The target is the ethanolamine utilization protein EutN/carboxysome structural protein Ccml from Verrucomicrobiota.

Target sequence: MILARIDGHATSSFCDASLKGQTIVLCTPVDENGEDAGFPFAALDPLGAGRHAIVFITTDGSWSQKTTGHDDSPIRNQVIGLVDPS

Starting minibinder: SMSLAEIIREMLKLILPAMGLPGAIEKVTEKDIEEMEKEVPEENVEFLRAFLEQLKRAGKPTREDIINMLNELKIILPGFAQKIINLIDRLQQ

Structure prediction before any mutation:
Amino acid sequence: MILARIDGHATSSFCDASLKGQTIVLCTPVDENGEDAGFPFAALDPLGAGRHAIVFITTDGSWSQKTTGHDDSPIRNQVIGLVDPS
Amino acid sequence: SMSLAEIIREMLKLILPAMGLPGAIEKVTEKDIEEMEKEVPEENVEFLRAFLEQLKRAGKPTREDIINMLNELKIILPGFAQKIINLIDRLQQ
Repeated sequence: MILARIDGHATSSFCDASLKGQTIVLCTPVDENGEDAGFPFAALDPLGAGRHAIVFITTDGSWSQKTTGHDDSPIRNQVIGLVDPS
Repeated sequence: SMSLAEIIREMLKLILPAMGLPGAIEKVTEKDIEEMEKEVPEENVEFLRAFLEQLKRAGKPTREDIINMLNELKIILPGFAQKIINLIDRLQQ
């Protein structure tokens, strides 16, 4: 599980059939202080978390398989929860 | 704000040195940039801008960072990613 900030959004109108209709977000890993802690990556966002939201990301491909309905989805990362801002 | 062509050029300034091609940006033509622009749908320009901003915040990406980025981009923007890969291959020959 990765703590990350959402820094961008993409539509899936262009890509693999397993991703059609999904929201894809750009995530930047952050540490417990909210500071950048790694290289950015893409994830599915079925929750529709807003830009700048801090989220929990699973890297377990079974979540993306359930979300897309495909066991061959090329994307393994998915938003599974939000961190309350305070 | 930055045009798509400017975004692409700035990305290549970070990508090419990490792939062992310092100074190769001087060999990138306007036609190369135009061909890459064709592969980015208008609705995904802001995604690419955000990616550039985070790439710049990450500092000097490693070769592995760039390979991972291209693999992510192939999922989202497959034609764009392929044009970058083809450019790198051409410049490395």

Every structure and effect described here is predicted, and none is measured.

Problem: What does A50L+L55P+L77K do to the starting binder?

Solution: It is predicted to be harmful. In binder helix 4, A50 grazes target D7, G8 and L26, and L55 rests on target F39, while loop residue L77 has no steady contact. The variant cannot be placed reliably on the target. Proline may disrupt the helix, but no swap is tested alone.

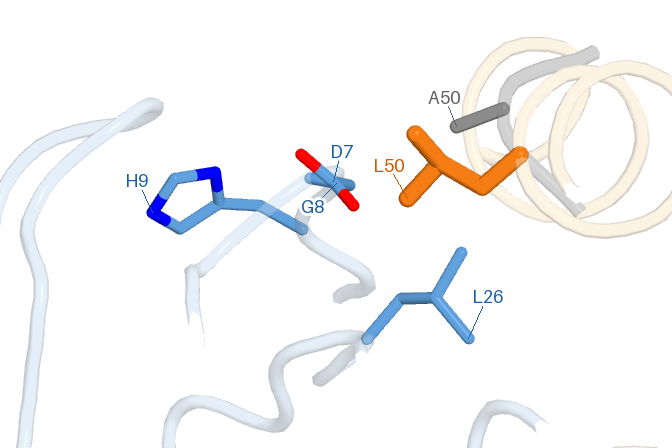
A50L laid onto the earlier pose near target D7, G8 and L26, with the old side chain gray, the new one orange and target residues blue. Only one of the repeated predictions is pictured each time, with dashes for its possible hydrogen bonds; the discussion ignores those that don't recur across predictions.

Problem: How does A50Y+R57E+I76L compare with the start?

Solution: Predicted affinity falls. Binder R57 forms a salt bridge with target D36, though it also lies near the like-charged target R5, and I76 in helix 5 sits against target F14 and I24. Glutamate could repel D36 and tyrosine could crowd position 50, but without a dependable pose these are guesses.

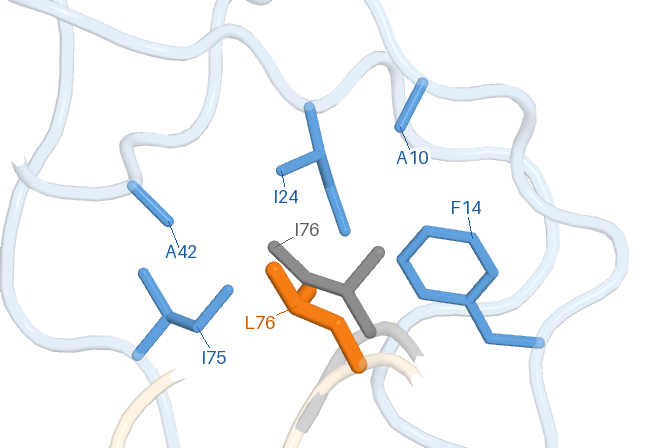
I76L beside target F14, I24 and A42.

Problem: What happens with F47L+R57N+I76V?

Solution: The result is a predicted loss. Binder F47, in helix 4, lies against target H9, A10 and L26. The variant's placement is uncertain, but each swap shrinks an interface side chain, and asparagine lacks the charge that pairs with target D36.

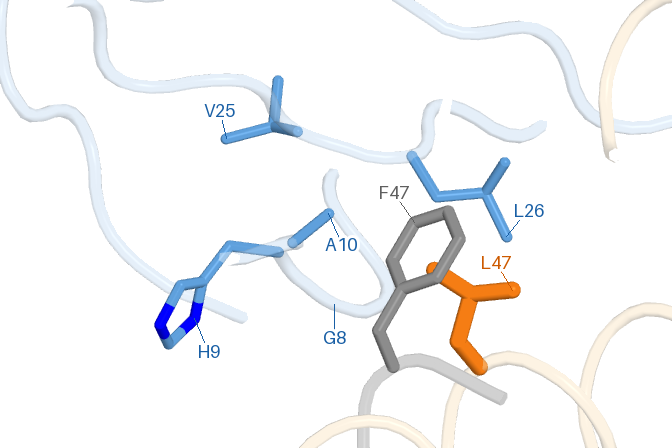
F47L beside target H9, A10 and L26.

Problem: How does the start respond to E43I+N44S+E53D in helix 4?

Solution: The combination is predicted to impair binding. Binder E43 hydrogen-bonds to target S13 and N44 to the backbone of target T11, while E53 has no regular partner. No clear binding mode emerges. Isoleucine's side chain cannot hydrogen-bond and serine has less reach, so the hold on this target loop may suffer.

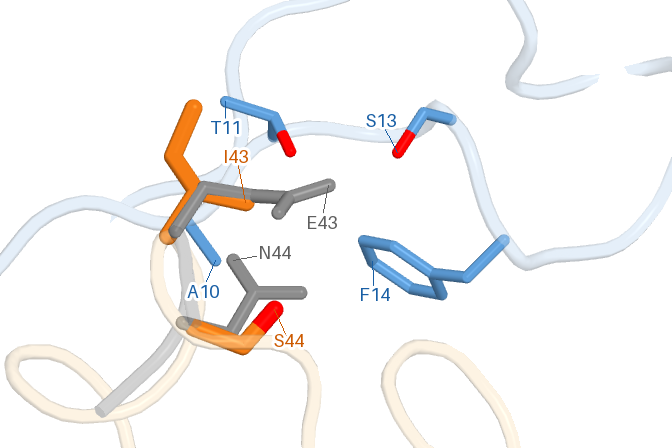
E43I+N44S laid onto the earlier pose near target T11, S13 and F14.

Problem: What is the effect of I75V+D89N?

Solution: Predicted affinity is about level, so the start remains the best design so far. Binder I75, in helix 5, touches target P74, and valine there meets target L19 and I75 as well. Position 89, in helix 6, makes no steady contact either way. Extra neighbours need not mean a better design.

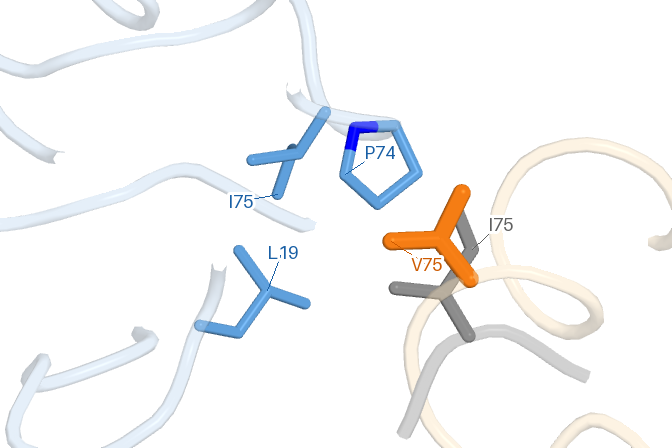
Binder I75V beside target L19, P74 and I75.

Problem: What does F47Y do on its own?

Solution: It is predicted to improve binding and is carried forward. Tyrosine keeps the ring against target H9, A10 and L26. Elsewhere, binder P41 now meets target F14, and binder E72 settles against target A42. The binder may sit a little differently, but no hydrogen bond from the new hydroxyl appears to explain the gain.

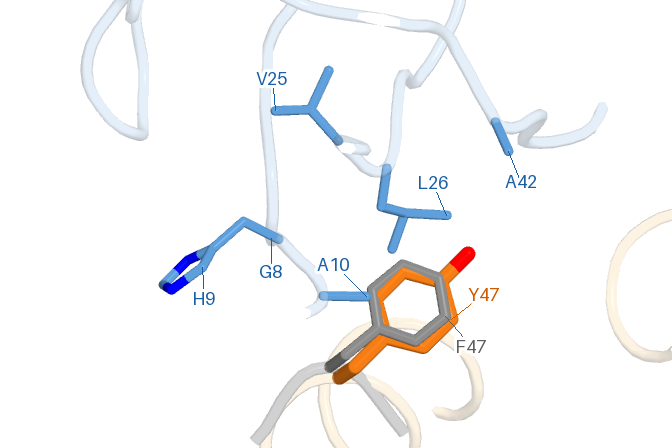
F47Y beside target H9, A10, L26 and A42.

Problem: With Y47 in place, how does A24S+D65N+I75V fare?

Solution: It gives a predicted gain, and all three swaps are kept. Position 24, in helix 2, stays out of steady contact, and position 65, in helix 5, lies on target F39 before and after. Binder V75 retains target P74 and I75, adding L19 and a backbone-to-backbone hydrogen bond with D16. Since I75V was earlier part of a neutral variant, it cannot simply take the credit.

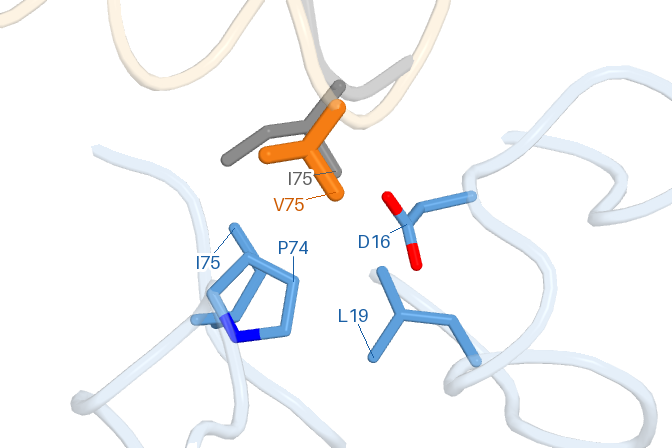
Binder I75V beside target D16, L19, P74 and I75.

Problem: What does P78M do to the best design so far?

Solution: Predicted affinity falls sharply. Binder P78, at the start of helix 6, only brushes target F14, yet the variant has no trustworthy pose. So light a contact does not explain the loss. Proline's rigidity may shape the backbone here, or methionine may not fit.

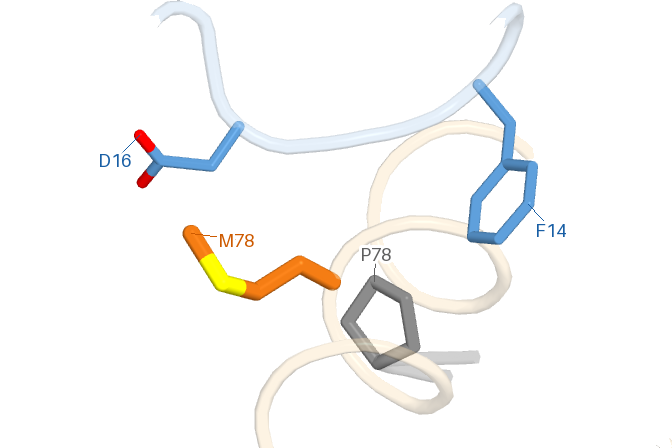
P78M beside target F14 and D16.

Problem: What follows from E43H?

Solution: The swap is predicted to be harmless, but brings no gain and is not kept. Binder E43 leans on target F14 in this design, whereas histidine skims target T11 and S12. That glutamate contact seems dispensable.

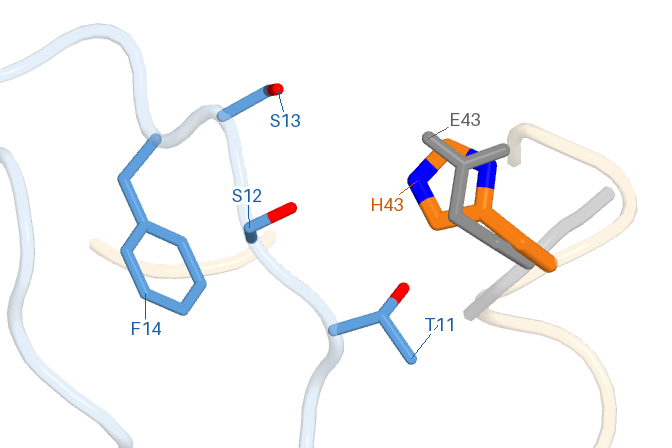
E43H beside target T11, S12, S13 and F14.

Problem: How does F51R+E72Q compare with the best design so far?

Solution: It is predicted to be very harmful. Binder F51, in helix 4, covers target L26 and P40. E72, in helix 5, lies against target F41 and A42 and hydrogen-bonds to the A42 backbone. The new contacts cannot be determined reliably. Burying arginine's charge on a nonpolar patch is a plausible cost, though E72Q may contribute.

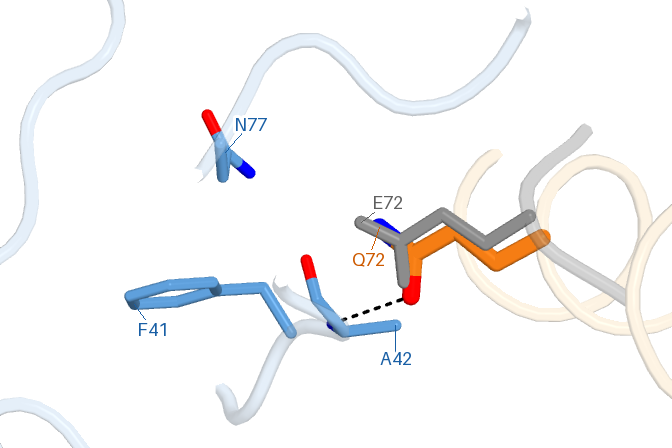
E72Q beside target F41, A42 and N77.

Problem: What comes of E43N+Y47H?

Solution: A large predicted loss follows, and the binder's position becomes unclear. Because position 43 tolerates histidine, suspicion falls on Y47H, whose smaller, more polar ring may cover target H9, A10 and L26 poorly. Asparagine at 43 is not tested alone, however.

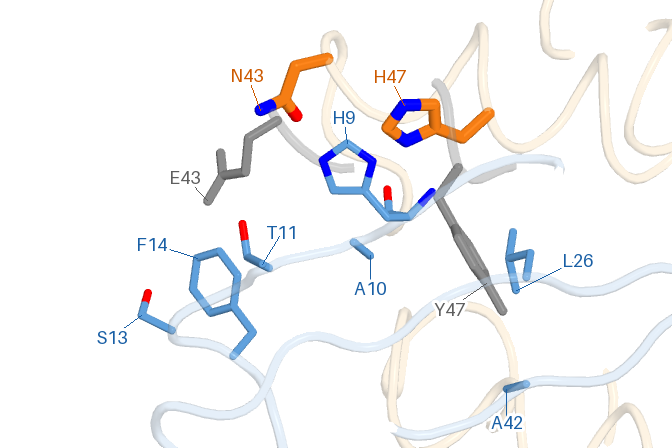
E43N+Y47H beside target H9, A10, F14 and L26.

Problem: What does F51Q+L55M do?

Solution: Predicted affinity rises greatly, and both swaps are carried forward. Binder Q51 stays on target L26 but gives up P40. Where L55 only grazes target P40 in the preceding design, M55 lies against target F39. Flexible methionine often suits an aromatic face, and removing the ring at 51 may let the helix settle, but the two effects are not separated.

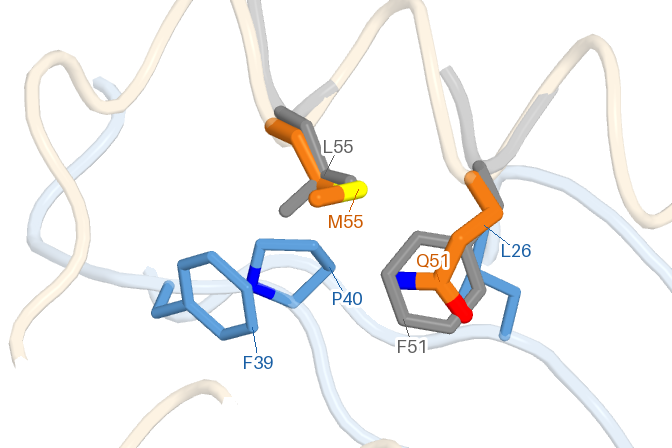
F51Q+L55M beside target L26, F39 and P40.

Problem: On this background, how does Y47M fare?

Solution: It is predicted to impair binding. Methionine keeps target H9 but loses A10 and L26. A narrow, flexible chain apparently cannot span these strand residues as a broad ring does.

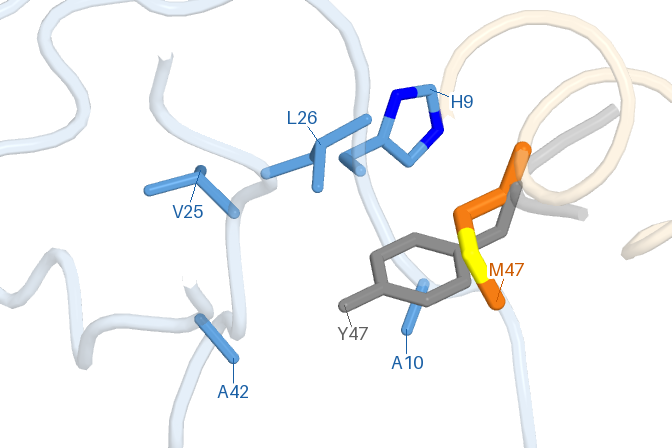
Y47M beside target H9, A10 and L26.

Problem: What is the effect of Y47T+V75W?

Solution: The predicted loss is large. Binder T47 hydrogen-bonds to the backbone of target H9 and touches A10, but misses L26. Binder W75 keeps target D16 and P74, with a backbone hydrogen bond to D16, yet loses valine's contacts with target L19 and I75. The hydrogen bonds seem not to repay the lost nonpolar contact, whichever swap matters more.

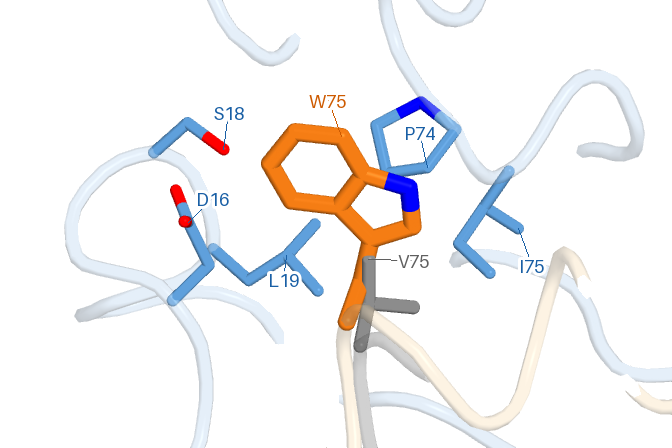
Binder V75W beside target D16, L19, P74 and I75.

Problem: What happens with Y47F+R90K?

Solution: Predicted binding is essentially unchanged, and the variant is set aside. Phenylalanine covers target H9, A10 and L26 as tyrosine does, and position 90, in helix 6, has no lasting contact in either form. Tyrosine's earlier advantage may depend on the surrounding design, unless R90K masks a difference.

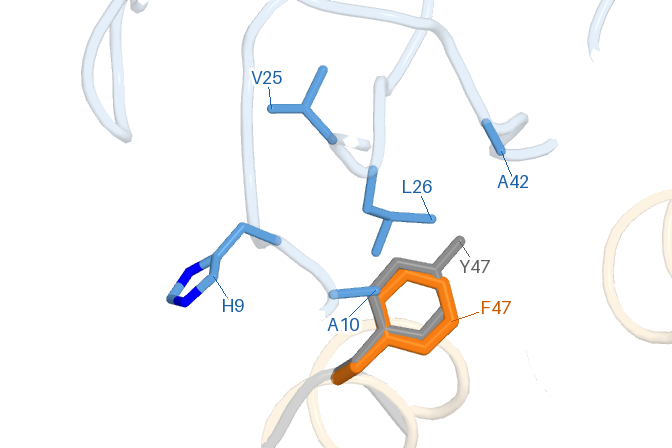
Y47F beside target H9, A10 and L26.

Problem: How does Q51I compare with the best design so far?

Solution: It is predicted to be harmless but no more, so Q51 stays. Both side chains rest on target L26, which suggests that glutamine's amide is not essential.

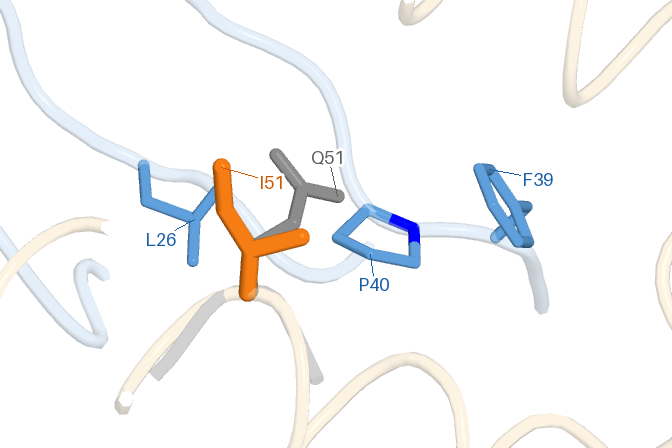
Q51I beside target L26, F39 and P40.

The best design overall carries A24S+F47Y+F51Q+L55M+D65N+I75V. It has a confidently modelled interface and is predicted to bind far better than the start.

Final sequence: SMSLAEIIREMLKLILPAMGLPGSIEKVTEKDIEEMEKEVPEENVEYLRAQLEQMKRAGKPTRENIINMLNELKVILPGFAQKIINLIDRLQQ

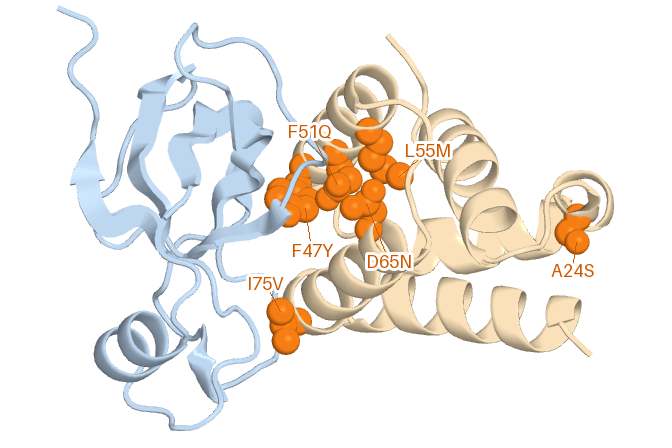
The whole final complex, with the target pale blue, the binder pale orange and side chains that differ from the start as orange spheres.

Against this target, the predictions favor an interface built on binder helices 4 and 5. Position 47 does best with tyrosine or phenylalanine spanning target H9, A10 and L26. Position 51 accepts a medium-sized glutamine or isoleucine on target L26, alongside M55, which joins binder A58, P61, N65 and M69 around target F39. A compact valine at 75 fits target D16, L19, P74 and I75, and binder I76 covers target I24.

The favored design also has polar links from binder E43 and N44 to target S13, Q54 to target T28, R57 to target D36, and E72 to the target A42 backbone. Their individual worth is mostly untested, and position 43 tolerates histidine.

The predictions argue against methionine at 47 or in place of P78. With less certainty, because these swaps come in combinations, they also disfavor histidine or threonine at 47, bulky residues at 50, arginine at 51, proline within helix 4 and tryptophan at 75.